User: The target is a bacterial hypoxanthine phosphoribosyltransferase, and the binder is a nanobody.

Target sequence: MEKFDVISDIKEVLYTKEDLDNKCSELAERISEDYDGEIVAIGILKGAIPFMIDLVRKIKNSVVIDFMDVKSYEGTTTTGEVRILKDLSIKIEGKDVLIIEDIIDTGLTLSYLIEVLKSRGAKSLNVCTLLTKPARRKKEINVKYVGFEIEDNFVIGYGMDYNERYRNLPYIGILDERIYK

Starting nanobody: QVQLVETGGGLVQPGGSLRLSCAASGFTIKIYAMGWARQVPGKGLEWVSYIDFFGNTKYQSSVKGRFTISRDNAKSTVYLQMNSLKPEDTAVYYCARAVGMTLGGPRLSDVDYWGQGTQVTVSS

Structure prediction before any mutation:
């Protein structure tokens, strides 16, 4: 199929491009007020890329960016351990670290990453997520900055995907059940 | 439901002691900064003491050496032992949960849940 028919695949547009820009401005203002110095922003690949870039360009502080790529271990979710496919290239000891996620659902992966990064001696360690799904939560997470709280829908766009598709949509939509069921 | 319930307030003479307790439910206290703020008559709300995300304790200068904050993660309870109480310590004391994982502690604007408060009155 051609160029895919985005409207046909989308049950509902949940957040428009403008909604996302406004939220990034709101979050960036809070972050700028909260930090006195340089921020090390860590984006979790690949989903957080659009949100991270739009957010950090609005932050008034100096921002050093880096990324992590992680996968959960196969089989069990009881420990929440992850495999780090790409680790940080920047040392975070003594730094103000801000983890940037697209969505928190179970919290298992993020909870593990928080403990790993804490053990590396960060001066502060905070989480900014664009979306959170409390109904899906299995591991409690201390999250300082939350964009939107959403119901348990299958969302795509603005970095979020289904089979690596839809990440380039400038909005967040709910994927039609016919596509993944 | 996140709930914070304070107990242990009351009337005490100068030089006396009180122990405040904050029973927390609906969340895991060890992953948050937890602490005590107070509302002194005629003044704004101010931090008294907290335990930050990293487990470090902090105290307002006026109470340092007299007050001790602690927590029992198994009982989901935060305590404030207040010794050598002075009339200036008279206030409503609130248990607070703060978001963020910052060495050197949260600001009052980082508090997302407050208890109902407990009155501490120090007078002869």
């Amino acid at each position: 199929m051609e160029k895919f028919d985005v409207i046909s695949d989308i049950k509902e547009v949940l957040y428009t491009k403008e909604d996302l820009d406004n939220k990034c401005s709101e979050l960036a203002e809070r972050i700028s007020e909260d930090y006195d110095g340089e921020i090390v922003a860590i984006g979790i690949l690949k989903g957080a890329i659009p949100f991270m870039i739009d957010l950090v360009r609005k932050i008034k502080n100096s921002v050093v960016i880096d990324f992590m790529d992680v996968k959960s271990y196969e089989g069990t979710t009881t420990t929440g351990e992850v495999r780090i496919l790409k680790d940080l290239s920047i040392k975070i000891e003594g730094k103000d670290v801000l983890i940037i996620e697209d969505i928190i659902d179970t919290g298992l992966t993020l909870s593990y990453l928080i403990e790993v990064l804490k053990s590396r001696g960060a001066k502060s360690l905070n989480v900014c997520t664009l979306l959170t799904k409390p109904a899906r939560r299995k591991k409690e997470i201390n999250v300082k900055y939350v964009g939107f709280e959403i119901e348990d829908n299958f969302v795509i766009g603005y970095g979020m995907d289904y089979n690596e598709r839809y990440r380039n949509l400038p909005y967040i939509g709910i994927l039609d059940e016919r596509i993944y069921k | 439901q996140v709930q914070l319930v304070e107990t242990g307030g009351g009337l005490v003479q100068p030089g006396g002691s009180l122990r405040l307790s904050c029973a927390a439910s609906g969340f895991t206290i060890k992953i948050y900064a937890m602490g005590w703020a107070r509302q002194v008559p005629g003044k704004g709300l101010e931090w008294v003491s907290y335990i930050d995300f990293f487990g470090n304790t902090k105290y307002q200068s006026s109470v340092k050496g007299r007050f001790t904050i602690s927590r029992d993660n198994a009982k989901s309870t935060v305590y404030l032992q207040m010794n050598s109480l002075k009339p200036e310590d008279t206030a409503v004391y609130y248990c607070a949960r703060a978001v963020g994982m910052t060495l050197g502690g949260p600001r009052l604007s980082d508090v997302d849940y407050w208890g109902q408060g407990t009155q501490v009155t120090v007078s002869s």

Where does the nanobody sit?

Reply: It covers an acidic patch around the target's Asp34 and Asp36, a helix bearing Ile114 and Lys118, the strand from Ser124 to Asn126, and the loop from Glu140 to Lys144. Numbering is sequential along each chain, not an antibody scheme. All structures and binding outcomes here are computed, not measured.

User: What happens if the binder's Ile31 goes to Lys and Met101 to Phe?

Reply: Ile31 in CDR1 rests against the target's Glu140 and Ile141, while Met101 in CDR3 contacts Ile114, Leu125, Asn126 and Asn142. Predicted binding is greatly reduced, so the start remains the template, the design each change is made on. No reliable pose emerges. Added charge or a rigid ring may disrupt the packing.

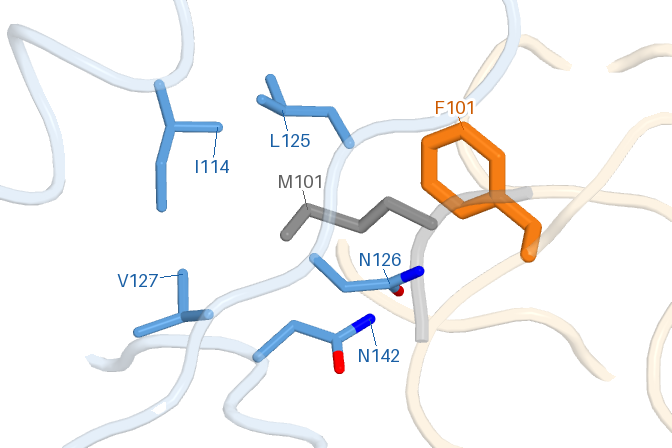
Met101 to Phe is overlaid on the earlier pose near target Ile114 and Leu125, with the old side chain gray, the new orange and target residues blue. Only one of the repeated predictions is pictured each time, with dashes for its possible hydrogen bonds; the text follows the consensus of the predictions, so the two can differ.

User: What about Gly105 to Arg?

Reply: This CDR3 glycine has no consistent partner. The change greatly improves predicted binding and gives a new template. Arg105 forms a salt bridge with the target's Asp36, which probably explains the gain. The binder's Ile31 and Phe53 also add contacts, though Tyr32, Met101 and Leu103 lose hydrogen bonds.

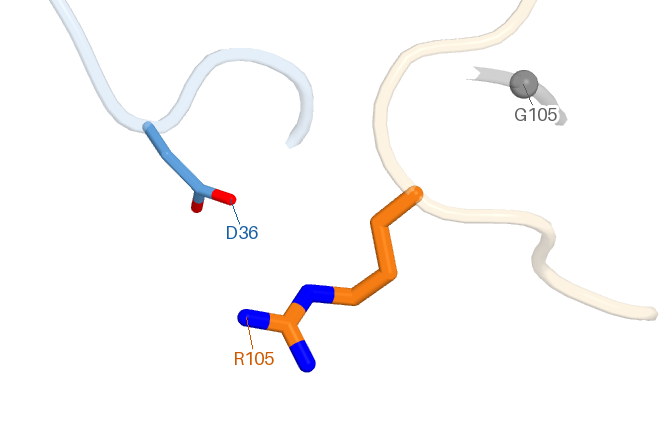
Gly105 to Arg appears beside target Asp36, with the old binder overlaid on the new pose.

User: And Ile31 to Arg with Tyr32 to His?

Reply: Ile31 lies along the target's Glu140 to Asn142, and Tyr32 touches Asn142. Predicted binding is sharply reduced. Arg31 and His32 hydrogen-bond to the target's Ser111 and Asn142, respectively, but the isoleucine's packing is gone and the arginine approaches the target's Lys139. Lost packing and repulsion may outweigh the new bonds.

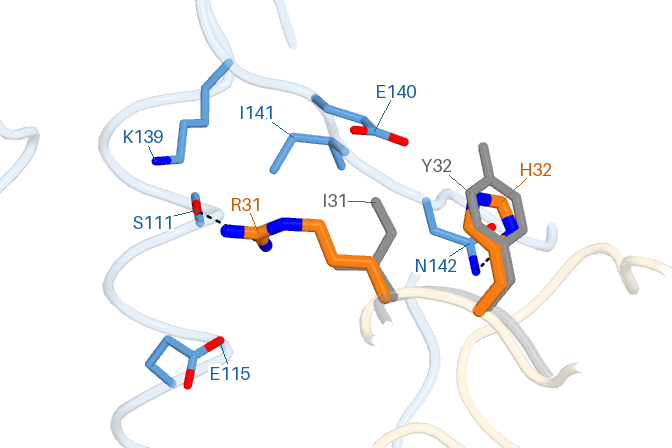
Ile31 to Arg and Tyr32 to His are shown with target Ser111, Lys139 and Asn142.

User: How does Phe53 to Glu fare?

Reply: This CDR2 ring leans on the target's Ile114 and Lys118. With glutamate, predicted binding is greatly reduced. Glu53 only grazes the target's Leu125 and Asn142, and the binder's Phe54 loses contact with Ala122. A charged group seems ill suited to this partly nonpolar surface, despite the nearby lysine.

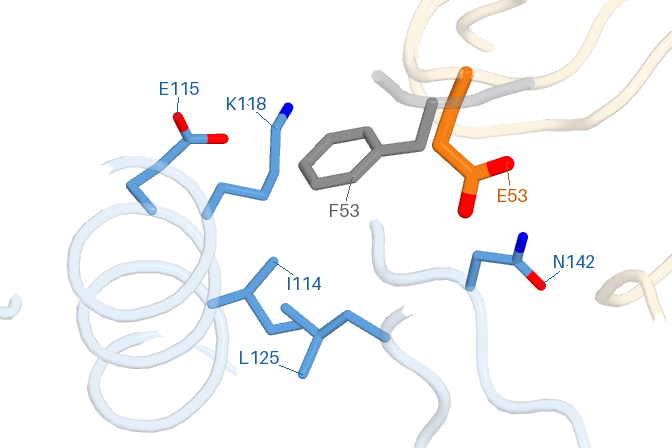
Phe53 to Glu is shown with target Ile114, Lys118, Leu125 and Asn142.

User: And the opposite charge, Phe53 to Arg?

Reply: The same ring against Ile114 and Lys118 is replaced, and predicted binding is again greatly reduced. The nanobody has no dependable placement, which suggests that this position tolerates neither charge.

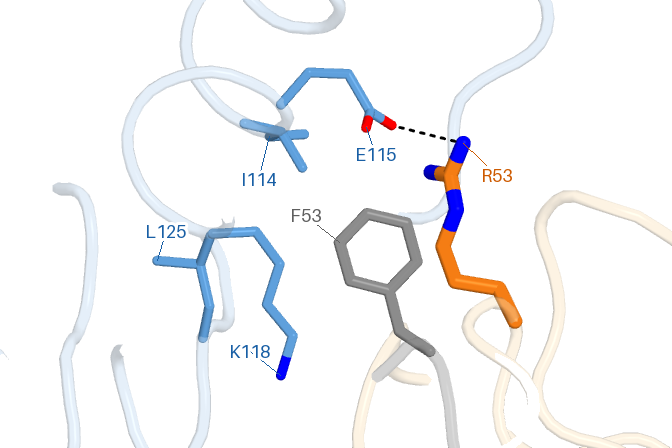
Phe53 to Arg is shown near target Ile114, Glu115 and Lys118.

User: What follows from Arg107 to Ser and Asp110 to Tyr?

Reply: In the template's CDR3, Arg107 hydrogen-bonds to the backbone of the target's Glu33, and Asp110 brushes Lys144. This step reduces predicted binding severely and leaves the pose uncertain. Removing charges that complement the target may be responsible, though neither change is isolated.

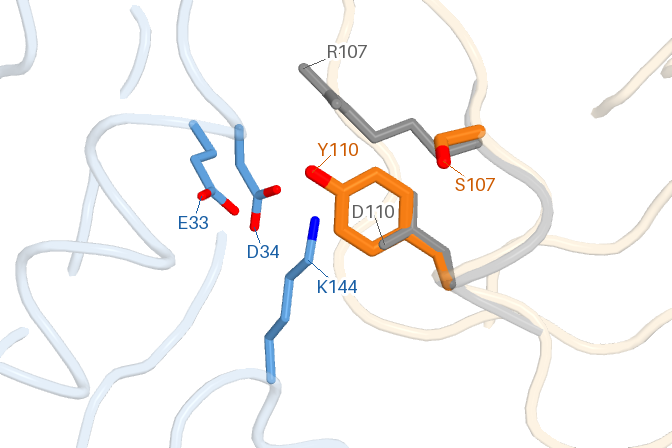
Arg107 to Ser and Asp110 to Tyr are overlaid on the earlier pose near target Glu33, Asp34 and Lys144.

User: How about Val99 to Arg with Gly104 to Pro?

Reply: Val99 touches the target's Lys144, while Gly104 has no stable contact. Predicted binding is improved, and both CDR3 changes enter the template. The backbone of Arg99 bonds to Lys144, and Pro104 rests on the target's Tyr35. The binder's Asp110 also gains a salt bridge to Lys144. Proline may steady the loop, but the gain belongs to the pair.

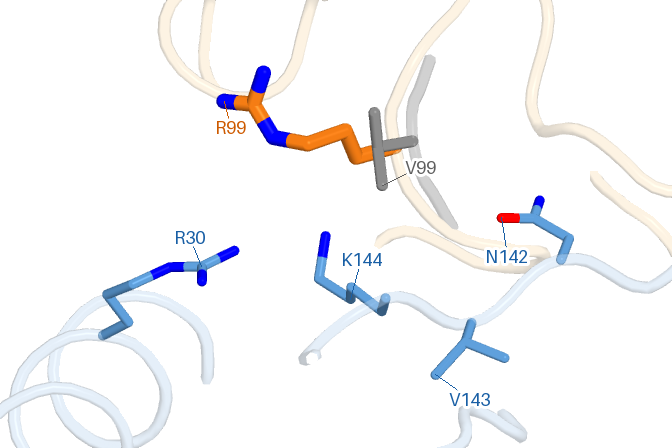
Val99 to Arg is shown with target Arg30 and Lys144.

User: What does Thr102 to Ser do?

Reply: Thr102 in CDR3 sits against the target's Ser124 and hydrogen-bonds to Leu125 and Asn126. Predicted binding is essentially unchanged, and the template keeps threonine. Serine loses the side-chain bond to Asn126 but still reaches the Leu125 backbone, so a small hydroxyl side chain seems sufficient.

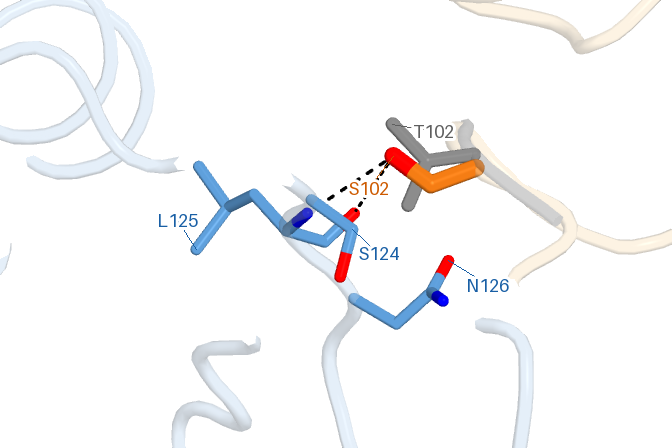
Thr102 to Ser is shown along target Ser124, Leu125 and Asn126.

User: And Gly100 to Ala?

Reply: Gly100 bonds through its backbone to the target's Asn142. Predicted binding stays about the same, so glycine remains. Alanine preserves that bond and touches the target's Lys144, while the binder's Arg99 loses its bond there, perhaps an even trade.

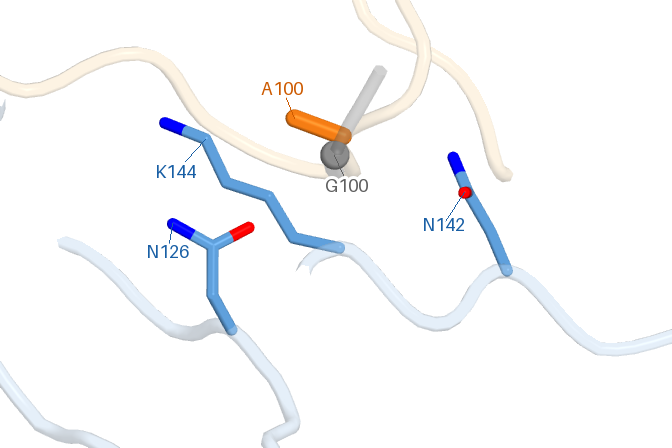
Gly100 to Ala is shown with target Asn126, Asn142 and Lys144.

User: What about Tyr32 to Trp with Phe53 to Ser?

Reply: Tyr32 contacts the target's Asn142, and Phe53 contacts Ile114 and Lys118. The pair leaves predicted binding about level and is not carried forward. Trp32 still touches Asn142, while Ser53 keeps only a backbone bond to Lys118. Either the ring at 53 is dispensable when its replacement is neutral, or tryptophan compensates.

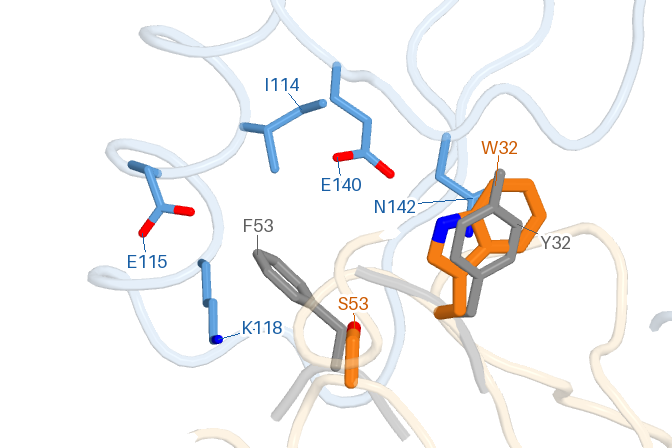
Tyr32 to Trp and Phe53 to Ser are shown with target Ile114, Lys118 and Asn142.

User: What if Ile31 goes to Phe and Arg105 to Pro?

Reply: Ile31 lines the target's Glu140 to Asn142, and Arg105 engages Asp34 and Asp36. There is a large reduction in predicted binding. Phe31 packs only against Glu140, and Pro105 makes no lasting contact. Both the lost salt bridge and the sparser packing probably contribute.

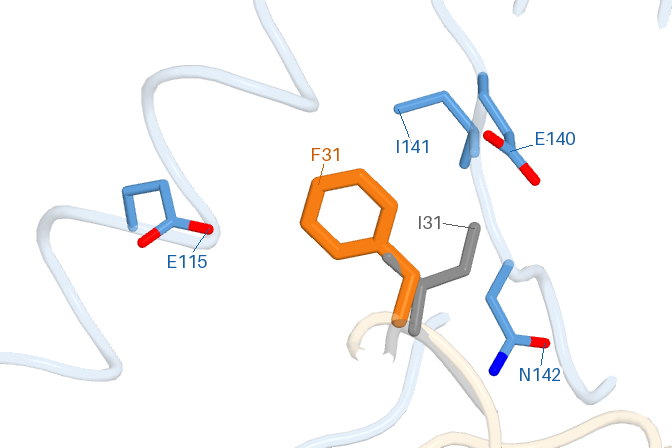
Ile31 to Phe is shown beside target Glu140, Ile141 and Asn142.

User: And Thr28 to Asn with Arg105 to Phe?

Reply: Thr28 in CDR1 bonds to the target's Glu140 through both backbone and side chain, while Arg105 pairs with Asp36. Predicted binding is reduced. Asn28 retains only the backbone bond, and Phe105 touches Asp36 without complementing its charge. Packing apparently cannot replace these polar interactions.

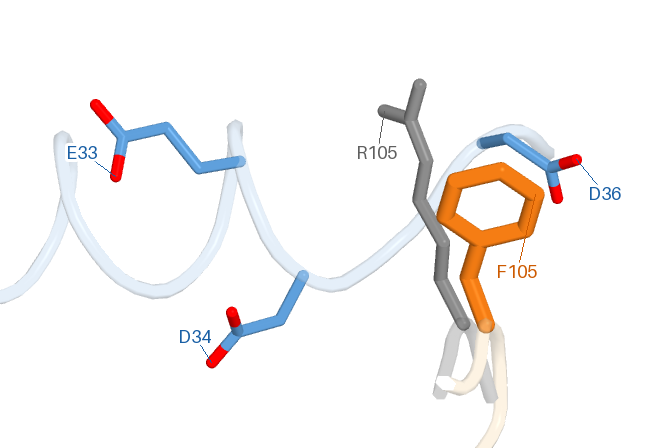
Arg105 to Phe is shown near target Glu33, Asp34 and Asp36.

User: How do Tyr32 to Thr and Met101 to Val fare?

Reply: Both old residues touch the target's Asn142, and Met101 also reaches Ile114, Leu125 and Asn126. Together the changes reduce predicted binding. Thr32 still meets Asn142, but the Val101 side chain touches only Ile114. Valine may be too short to fill the space, despite new backbone bonds nearby.

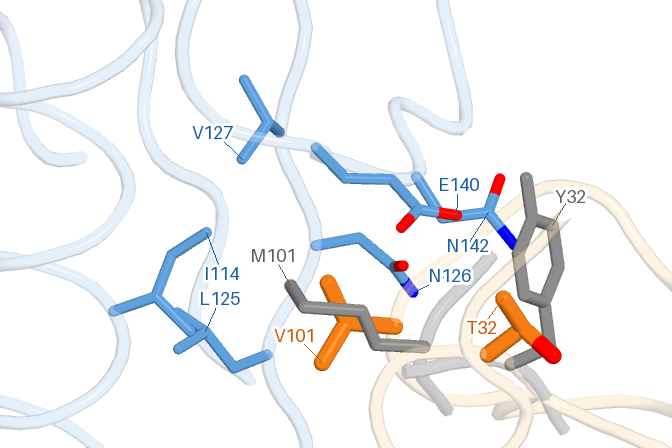
Tyr32 to Thr and Met101 to Val are shown with target Ile114, Leu125 and Asn142.

User: What about Thr28 to Gly and Gly100 to Leu?

Reply: Thr28 and Gly100 hydrogen-bond to the target's Glu140 and Asn142, respectively. Predicted binding is greatly reduced, with no trustworthy pose. Leucine may crowd a spot that accepts alanine, and losing the threonine hydroxyl could add to the cost.

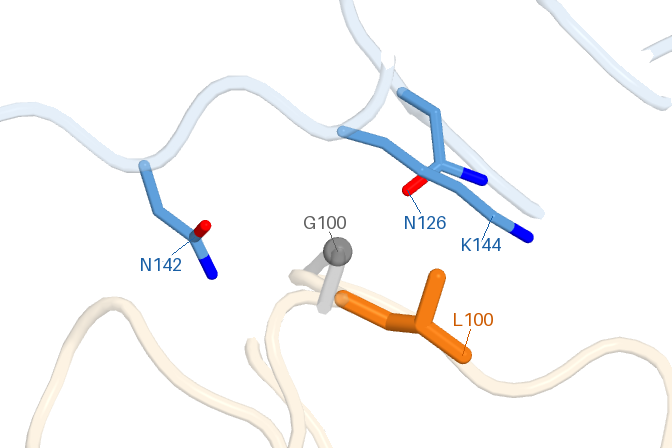
Gly100 to Leu is shown with target Asn126, Asn142 and Lys144.

User: And Met101 to Leu with Pro104 to Asp?

Reply: Met101 nestles among the target's Ile114, Leu125, Asn126 and Asn142, and Pro104 meets Tyr35. Here predicted binding is reduced. Leucine keeps most of the packing, but Asp104 gives up Tyr35 and lies near the target's Asp36, where repulsion is plausible. The binder's Asp110 also loses its salt bridge.

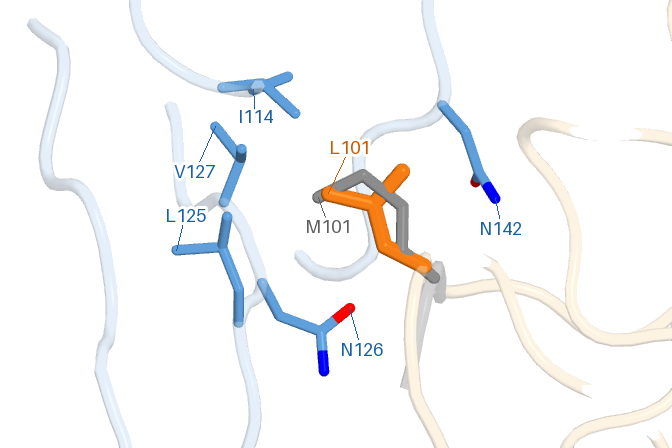
Met101 to Leu is shown among target Ile114, Leu125, Asn126 and Asn142.

User: What comes of Thr28 to Tyr and Thr102 to Leu?

Reply: Thr28 bonds to the target's Glu140, and Thr102 to Leu125 and Asn126. Replacing both reduces predicted binding sharply, and the complex cannot be modelled with confidence. The larger side chains probably disrupt these close hydrogen bonds.

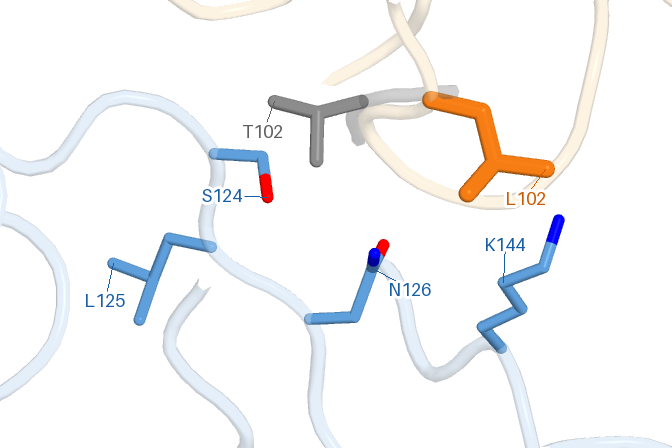
Thr102 to Leu is shown beside target Ser124, Leu125 and Asn126.

User: How about Tyr32 to Ser with Arg107 to Lys?

Reply: Tyr32 rests on the target's Asn142, and Arg107 now forms salt bridges with Glu33 and Asp34. Predicted binding is improved, making this the template. Lys107 keeps the bridge to Asp34, while Ser32 and the backbone of the binder's Ala98 hydrogen-bond to Asn142. Ile31 and Met101 lose their contacts with that asparagine. The new polar partners may suit it better, though the two changes cannot be separated.

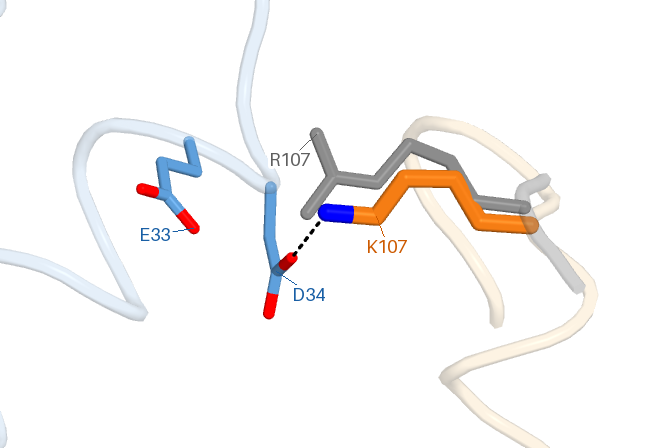
Arg107 to Lys is shown with target Glu33 and Asp34.

User: And Phe53 to Tyr with Thr102 to Tyr?

Reply: Phe53 lies against the target's Ile114 and Lys118, and Thr102 bonds to Leu125 and Asn126. This step reduces predicted binding. Tyr53 keeps its packing and adds a hydrogen bond to the target's Glu115, but Tyr102 lacks threonine's side-chain bonds to the strand, which is the likelier cost.

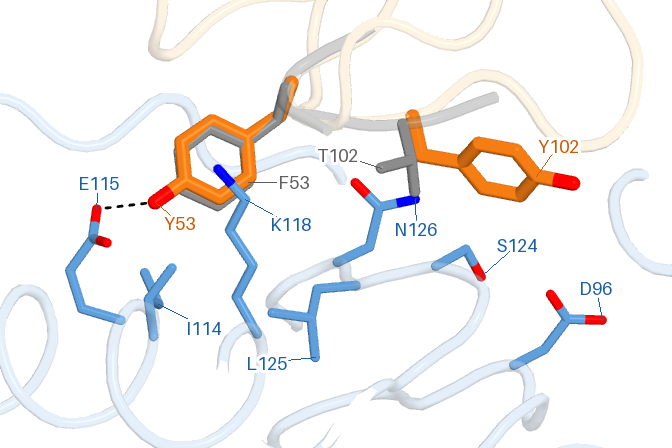
Phe53 to Tyr and Thr102 to Tyr are shown with target Glu115, Lys118, Leu125 and Asn126.

User: Which design is best overall?

Reply: It is the template carrying Tyr32 to Ser, Val99 to Arg, Gly104 to Pro, Gly105 to Arg and Arg107 to Lys. Its predicted binding is greatly improved over the start, and its interface is modelled with confidence.

Final sequence: QVQLVETGGGLVQPGGSLRLSCAASGFTIKISAMGWARQVPGKGLEWVSYIDFFGNTKYQSSVKGRFTISRDNAKSTVYLQMNSLKPEDTAVYYCARARGMTLPRPKLSDVDYWGQGTQVTVSS

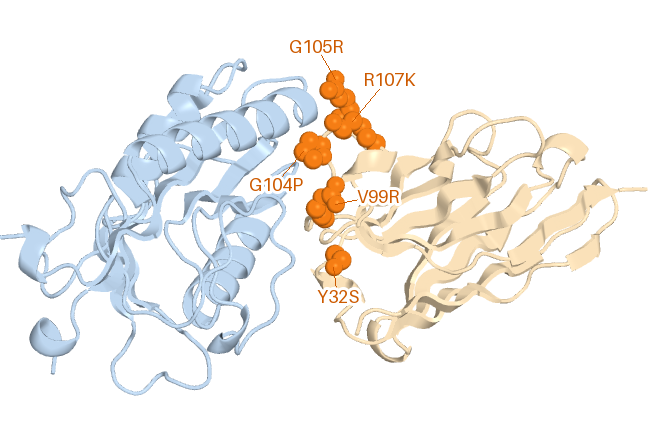
The whole complex shows the target in pale blue, the binder in pale orange and the side chains that differ from the start as orange spheres.

User: What does this target want from a binder?

Reply: The predictions favor positive charge facing its acidic patch. The clearest case is the binder's Arg105 against Asp36, accompanied by Lys107 against Asp34. Along the target's strand, they favor a long, flexible nonpolar residue at binder position 101 and threonine or serine at 102. The target's Glu140 to Lys144 loop is held by the binder's Thr28, Ile31 and Asp110, with glycine or alanine at 100. Phe53 and Phe54 cover the target's Lys118, although serine at 53 is tolerated alongside Trp32. Arg99 with Pro104, and Ser32 with Lys107, are favored as pairs.

The predictions argue against either charge at binder position 53. With less certainty, because the changes come in pairs, they also disfavor positive charge at 31, an acid at 104 and bulky side chains at 100 or 102.